# An antibody Fv against a Kp4 domain protein

The target was a killer toxin Kp4 domain-containing protein from the fungus Emmonsia crescens, possibly a single domain of the full protein.

Target sequence: MKLSVVLPLVFALFAASENANRNCWGDGKCQQHGCQLEVLKKKIYGKKGGLFKIWKEGTELACCGDGEERLCAYTEKDMSMTDVTGALVNLLELGCRRCGQYDGLIIKA

The binder was an antibody Fv, with its heavy and light chains each numbered sequentially.

Starting sequences: VH: EVQLVESGGGLVQPGGSLRLSCAASGFTSIYYAIHWVRQAPGKGLEWVAVILPFVGAPAYADSVKGRFTISADTSKNTAYLQMNSLRAEDTAVYYCARTTRTGTSHLDYWGQGTLVTVSS VL: DIQMTQSPSSLSASVGDRVTITCRASQDDPIRRAWYQQKPGKAPKLLIYSATNLQSGVPSRFSGSGSGTDFTLTISSLQPEDFATYYCQQASDNTITFGQGTKVEIK

Predicted structure:
Amino acid sequence: MKLSVVLPLVFALFAASENANRNCWGDGKCQQHGCQLEVLKKKIYGKKGGLFKIWKEGTELACCGDGEERLCAYTEKDMSMTDVTGALVNLLELGCRRCGQYDGLIIKA
Amino acid sequence: EVQLVESGGGLVQPGGSLRLSCAASGFTSIYYAIHWVRQAPGKGLEWVAVILPFVGAPAYADSVKGRFTISADTSKNTAYLQMNSLRAEDTAVYYCARTTRTGTSHLDYWGQGTLVTVSS
Amino acid sequence: DIQMTQSPSSLSASVGDRVTITCRASQDDPIRRAWYQQKPGKAPKLLIYSATNLQSGVPSRFSGSGSGTDFTLTISSLQPEDFATYYCQQASDNTITFGQGTKVEIK
């Protein structure tokens, strides 16, 4: 009886902790009105060149918006365009509108 | 199982047009780059084009820029190569291929190819 | 664009021989290098990626190496199924270039 009751609770807690690096919000600026992730996506891929480029850790990939409405994408590790694409797809599927973090890609205000 | 199936090849006159399709199965193409690579009879491999279906971002070899357009329909898991102003030197087997998940240039799965013949 | 020289264009070898195929690229960028095998009437097959990494399912007799702008494919003990054409590949940020190919024939 005790093991079966604990298993459902533990399963729910592990599911929540598994999403720790897939966060749709950051600091207070991320909750305010400003440039949206869908617009930033276009900026990341809108420039000529670099489809086969490896982006080094700590790279600012792109920004949109001005001042307090600003939104930027950064790499936390060396990432290919396929890695960036996978992370962005997952952020959008999670319902992230502005900020988020997924698998080495960070979007912050 | 990962599969890529090309279709749409055939005989066309110089100056004509043809559209190739690359139907993907066994993977979700939005996570990968899709390429076209061609091989003229008895010749080596020549890269033609790539697309990132997630954003529709393409790149092209200089030999086809302005004449060929790569596109993708993610709802059909299919990429396309629209070939216009065809020339005799475009005669080749056209392969579609995808990247490994961690790169955009290493082509780990290839289709069977479709033959395009440009001849008077 | 990347300038590539693949050598030799063809070679004859016996089963059991050690075979080495060389490419020279105009830039030293091993992470964007690959080797492919192609048999007649078939699509190419990825052997080696990122210069030295063996693709899943490829026999361990295949290896990649390189120094500077030169990189090599080695087959340590040629088998009957290894008679094929081999292509090197190098990518830049915007383009992919294949070598001209090396046909490996039975002696």

The site on the target combined a helical surface with a loop. The helices presented K41, Y45 and much of the stretch from M81 to E93, beside S80. The loop presented K47 and the run from G49 to I54, including the hydrophobic pair L51 and F52.

All structures and verdicts on binding came from computation, not measurement. Each mutant was compared with the template, the best design up to that point, which was initially the starting Fv.

## CDR-L3 and CDR-H1

The first mutant, light N94->G, removed a side chain that only grazed target G50, L51 and F52. It was predicted to be very harmful. No reliable bound arrangement emerged, and such faint contacts hardly explained the loss. Glycine's backbone freedom may have loosened CDR-L3 where it met the target's loop.

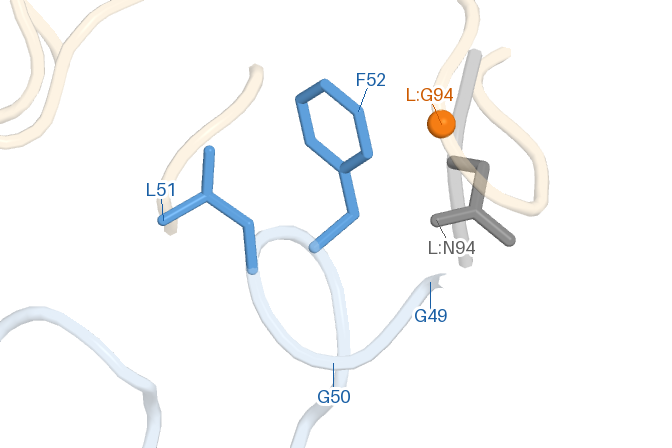
Light N94->G is shown beside target G49, G50, L51 and F52, with the old side chain gray, the new one orange and the target's residues blue. Throughout, dashed lines are the polar contacts of just the one model drawn; some don't hold up in repeat predictions, and the text doesn't count them.

Heavy I30 rested against target V89, and the mutation I30->N was predicted to be harmful. The mutant could not be placed on the target with confidence. Asparagine is close to isoleucine in size, but its polar amide was probably a poor partner for valine.

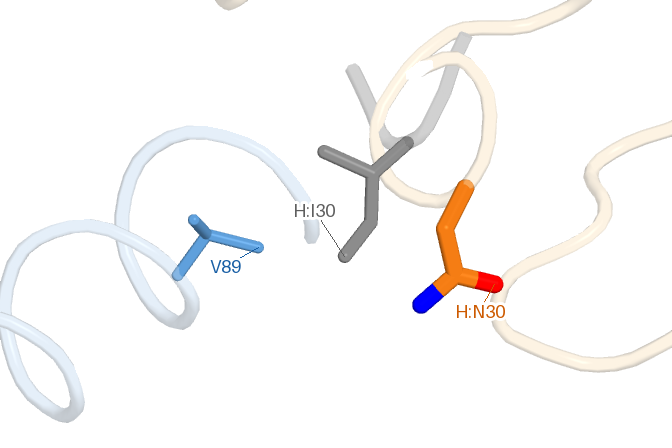
Heavy I30->N is shown with target V89.

Heavy Y31->N replaced a ring that lay over target G86 and V89. The prediction was again harmful, and the binding geometry became uncertain. A glycine leaves a shallow spot on a helix that an aromatic ring can cover, and the shorter asparagine presumably could not do so.

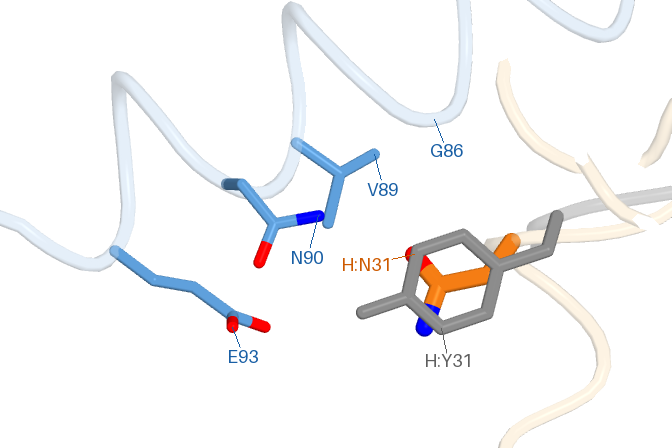
Heavy Y31->N is shown with target G86, V89, N90 and E93.

Light D93->Y altered a residue that paired its backbone with those of target L51 and F52, while its side chain lay against target K53 and formed a salt bridge with it. This was predicted to be severely harmful, and no dependable model of the complex resulted. Tyrosine lacks the charge for that bridge, and its bulk may also have disturbed the backbone pairing.

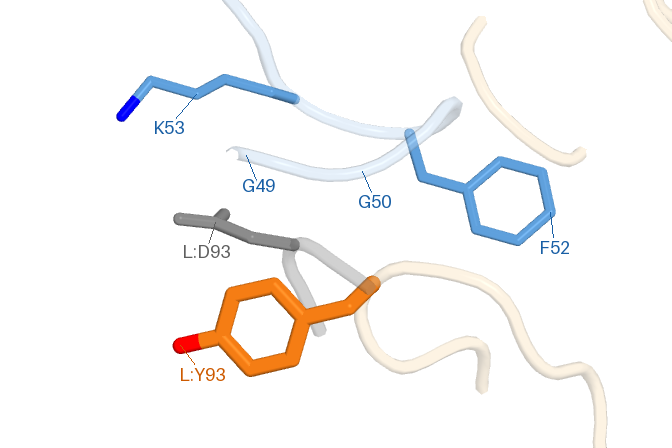
Light D93->Y is shown with target G49, G50, F52 and K53.

## Around target L51 and F52

Light T95 merely brushed target F52. Exchanging its hydroxyl for more hydrocarbon, in T95->I, was predicted to be harmful. The isoleucine made the same faint contact, and heavy T104 gained packing against target S80. These contacts did not explain the decline, though a larger, nonpolar residue may have suited CDR-L3 less well.

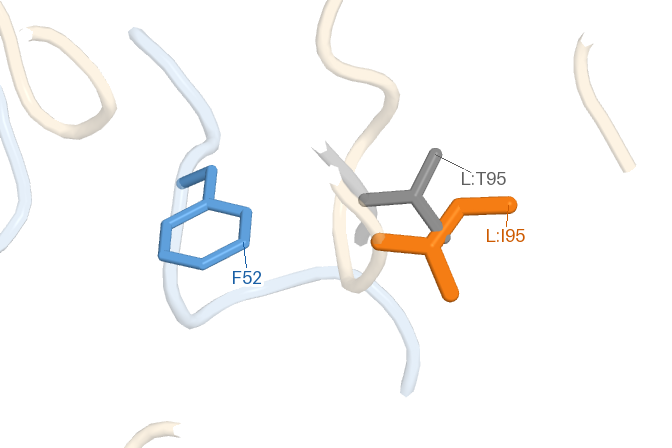
Light T95->I is shown with target F52.

Light R32->I took away an arginine that hydrogen-bonded to the backbone of target F52. The mutation was predicted to be harmful and left the mode of binding unresolved. Arginine has the reach and the donor groups to engage a backbone carbonyl, whereas isoleucine has neither, which was the likely cost.

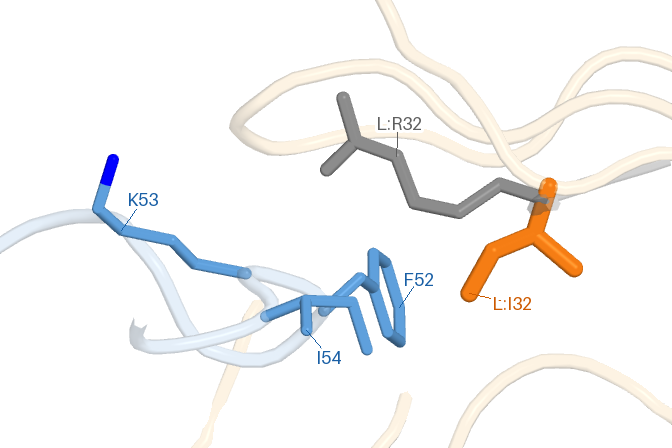
Light R32->I, laid onto the earlier design's pose, is shown with target F52, K53 and I54.

In CDR-H2, heavy A57 sat just within reach of target L51. Trimming it with A57->G was predicted to be highly harmful, and no convincing placement was found. The effect seemed too large for so slight a contact, so added backbone flexibility may have compounded the loss of the methyl group.

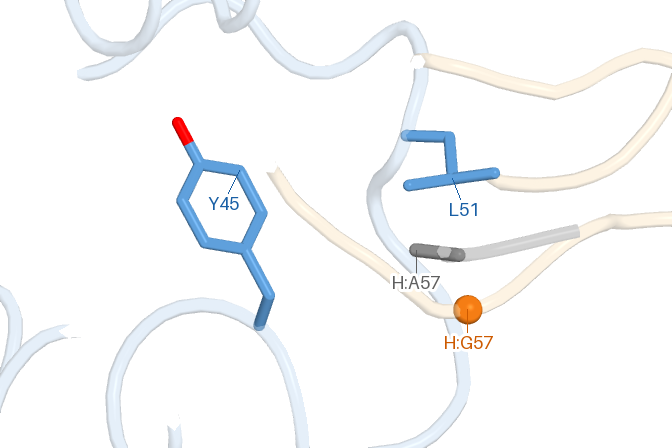
Heavy A57->G, laid onto the earlier design's pose, is shown with target Y45 and L51.

Light I96->A shortened a side chain that enclosed target F52 together with heavy H35, W47, V50, T104 and S105. It was predicted to be very harmful. The complex could not be modelled reliably, but alanine would probably have left a gap in the pocket around the phenyl ring. The starting design remained the template.

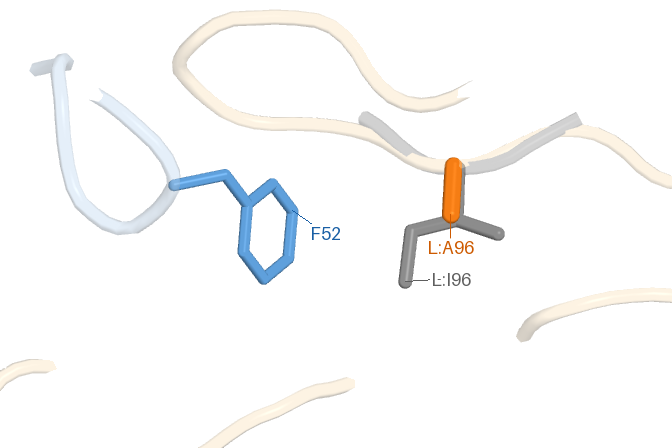
Light I96->A, laid onto the earlier design's pose, is shown with target F52.

## The heavy chain and the target's helices

Heavy G103, in CDR-H3, hydrogen-bonded through its backbone to target T82. The mutation G103->Q was predicted to be helpful, and this mutant became the template. Glutamine kept the bond, while the backbone of heavy R101 gained one to target T82 and heavy T104 gained one to that threonine's backbone. Because the new bonds came from its neighbours, glutamine probably acted by steadying the loop in a favorable shape.

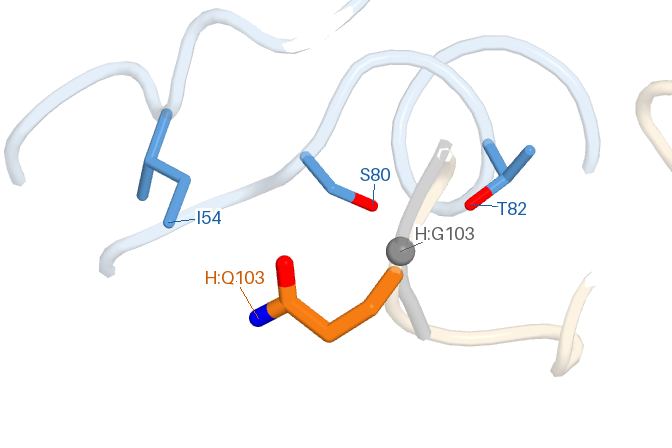
Heavy G103->Q is shown with target I54, S80 and T82.

On this template, heavy I30->Y put an aromatic ring in place of the isoleucine touching target V89. It was predicted to be strongly harmful. The tyrosine found no lasting contact. Heavy Y31 lost a hydrogen bond that it made to target E93 in the template, and heavy L52 and V55 came away from target Y45 and K41, respectively. With asparagine also unfavorable, the position appeared to need a side chain both nonpolar and compact.

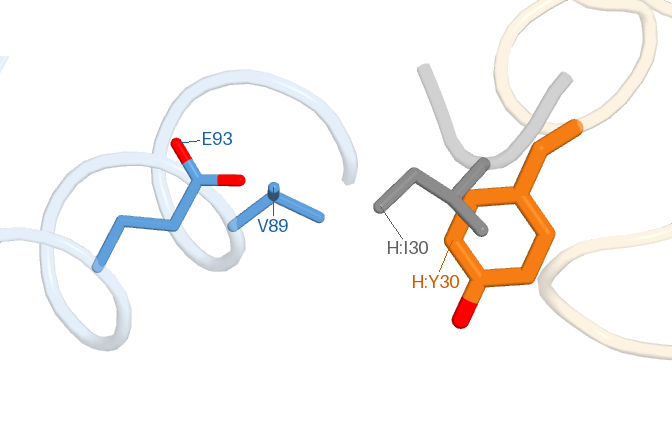
Heavy I30->Y is shown with target V89 and E93.

Heavy F54 nestled among target K41, Y45, T85, L88, V89 and L92. F54->Y added only a hydroxyl, yet was predicted to be very harmful. The ring retained packing only against target V89. Heavy Y31 gained contact with target G86 and the heavy R101 backbone bonded to target S80, but heavy Y31 lost target E93, and heavy Q103 and T104 lost backbone bonds involving target T82. The largely nonpolar pocket probably had neither room nor a partner for the hydroxyl.

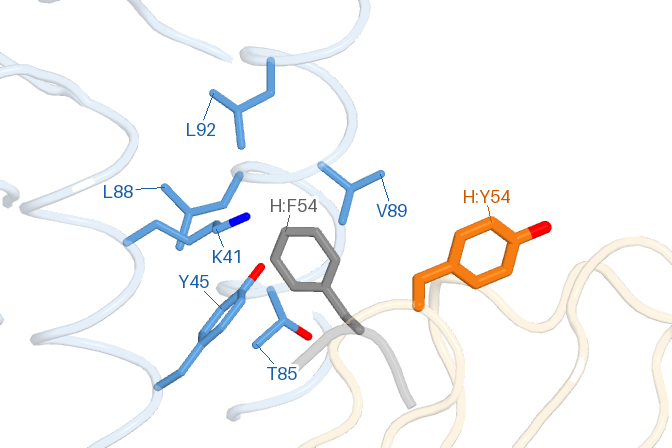
Heavy F54->Y is shown with target K41, Y45, T85, L88, V89 and L92.

Heavy R101->A changed a residue whose backbone hydrogen-bonded to target T82. The result was predicted to be harmful. Alanine only skimmed that threonine, heavy Q103 and T104 lost their backbone bonds with it, and heavy I30 left target V89. Although the arginine bonded through its main chain, its side chain may have helped hold CDR-H3 in position.

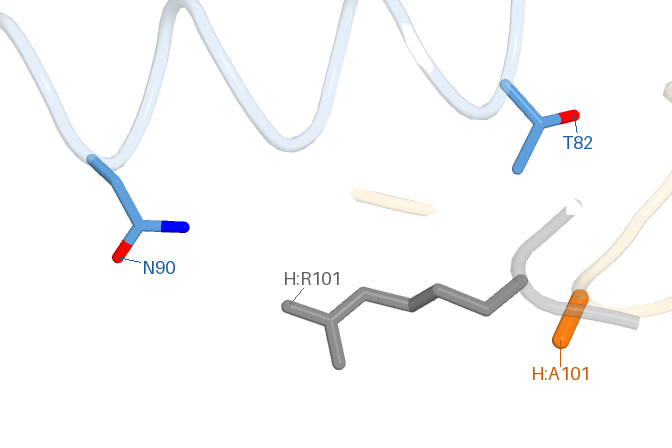
Heavy R101->A is shown with target T82 and N90.

Heavy R101->V placed a branched side chain at the same contact with target T82, and was predicted to be severely harmful. Valine made only glancing contact with target T82 and D83, and heavy I30 again lost target V89. Both replacements suggested a need for the long, charged arginine, though the contacts did not explain why valine fared worse.

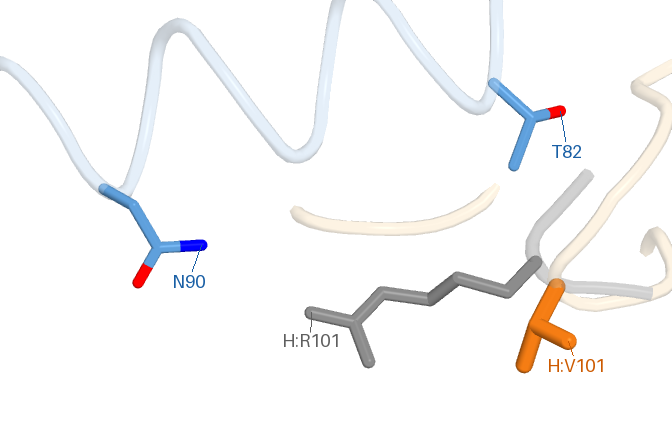
Heavy R101->V is shown with target T82 and N90.

With heavy F54->N, a small amide replaced the ring seated between target Y45, V89 and their neighbours. This was predicted to be highly harmful. Asparagine scarcely reached target Y45, T85 and V89, and heavy L52 lost target Y45. Heavy Y31 traded target V89 and E93 for packing on target G86 and hydrogen bonds to target T82 and N90. Taken with the tyrosine mutant, this pointed to a pocket best filled by a ring without polar groups.

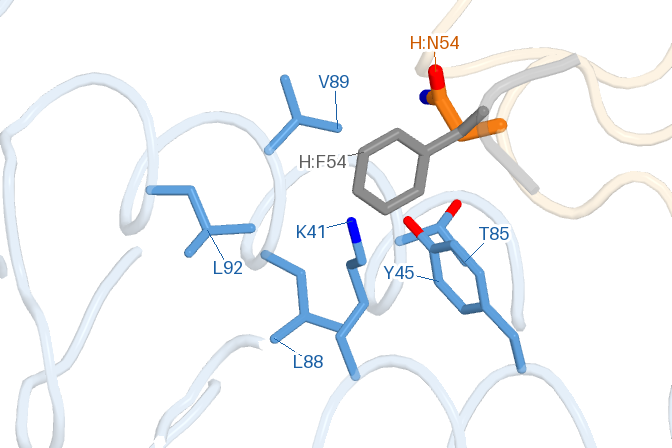
Heavy F54->N is shown with target K41, Y45, T85, L88, V89 and L92.

## The target's loop and the region around S80

Light S92 lay at the fringe of target F52, and S92->K was predicted to be very harmful. The lysine made no persistent contact. Light A91 gained packing on target F52 while heavy W47 lost it. Farther away, heavy Y31 and T104 picked up target G86 and M81, respectively, but the bonds from heavy Y31 to target E93 and heavy Q103 to target T82 disappeared. The long, charged side chain may have shifted how the Fv sat on the target.

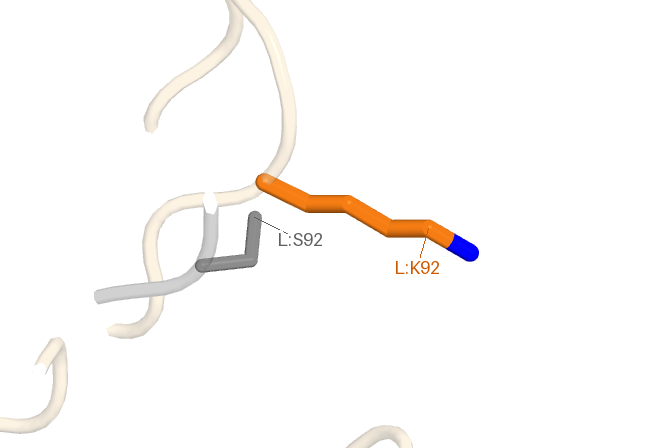
Light S92->K is shown, with no target residue close enough to be drawn.

Heavy A57->K lengthened the side chain that had made only marginal contact with target L51. The mutation was predicted to be helpful and joined G103->Q in the template. Lysine packed against target L51 and hydrogen-bonded to the backbones of target Y45, K47 and G49. Light N94 gained a bond to the backbone of target G50, although heavy Q103 lost its bond to target T82. The lysine's hydrocarbon stem probably suited the leucine, while its ammonium group satisfied exposed carbonyls where the helix gave way to the loop. Glycine and alanine could offer no such reach.

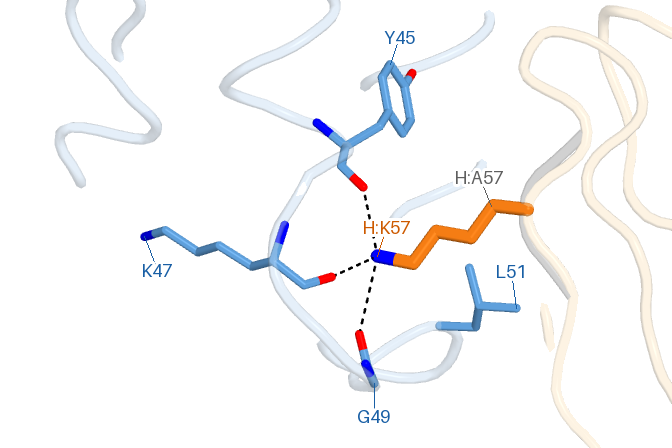
Heavy A57->K is shown with target Y45, K47, G49 and L51.

Heavy T102 hydrogen-bonded through its backbone to target S80. On the new template, T102->G was predicted to be strongly harmful. Glycine bonded to target D83 instead. Heavy I30, Y31 and V55 gained contacts with target G86, N90 and T85, respectively, while heavy Y31, L52 and F54 lost their respective packing against target V89, Y45 and K41. A looser CDR-H3 probably let the heavy chain slide along the helices.

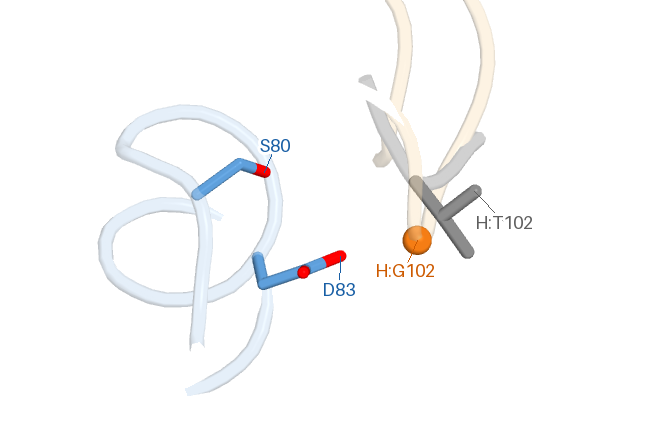
Heavy T102->G is shown with target S80 and D83.

Light T95->S removed a methyl group from the threonine at the edge of target F52. It was predicted to be harmless, with no clear gain, and the template was kept. Serine brushed target F52 just as threonine had. Set beside the isoleucine mutant, this suggested that a small hydroxyl-bearing residue suited the position and that the methyl was dispensable.

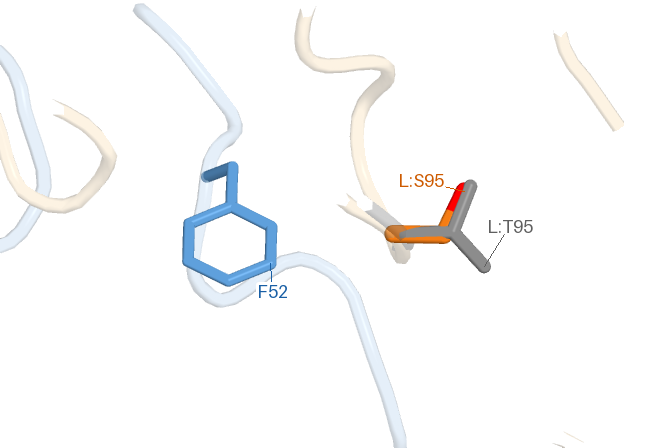
Light T95->S is shown with target F52.

## What the target wants from a binder

The best design carried heavy G103->Q + heavy A57->K. It was predicted to bind far better than the starting Fv, and its interface was modelled with confidence.

Final sequences: VH: EVQLVESGGGLVQPGGSLRLSCAASGFTSIYYAIHWVRQAPGKGLEWVAVILPFVGKPAYADSVKGRFTISADTSKNTAYLQMNSLRAEDTAVYYCARTTRTQTSHLDYWGQGTLVTVSS VL: DIQMTQSPSSLSASVGDRVTITCRASQDDPIRRAWYQQKPGKAPKLLIYSATNLQSGVPSRFSGSGSGTDFTLTISSLQPEDFATYYCQQASDNTITFGQGTKVEIK

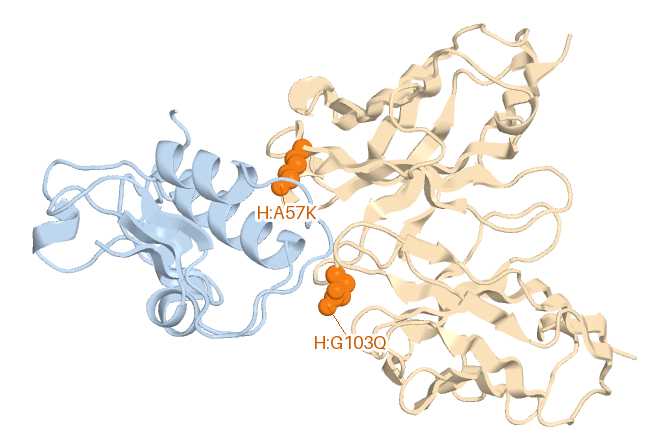
The whole final complex is shown with the target pale blue, the binder pale orange and the side chains that differ from the start as orange spheres.

The predictions favored two hydrophobic anchors. Heavy F54 filled the pocket between the target's helices, supported by the compact, nonpolar heavy I30 and the aromatic heavy Y31 over target V89. In turn, target F52 sat in a pocket of the Fv lined by heavy H35, W47, V50, T104 and S105 and by a sizeable aliphatic side chain at light I96.

Around these anchors, the predictions favored polar groups that reached the target's backbone: the long donors heavy K57 and light R32, and the amide of light N94. An acid at light 93 complemented target K53. In CDR-H3, which met target S80 and T82, the preferred residues were arginine at 101, threonine at 102 and glutamine rather than glycine at 103.

The predictions disfavored glycine at heavy 57, heavy 102 and light 94, polar groups at heavy 54, and shorter side chains at heavy 31, heavy 101, light 32 and light 96. They also disfavored added bulk at heavy 30 and at light 92, 93 and 95. Extra length was expected to help at heavy 57, where both the stem and the tip of the side chain found partners on the target.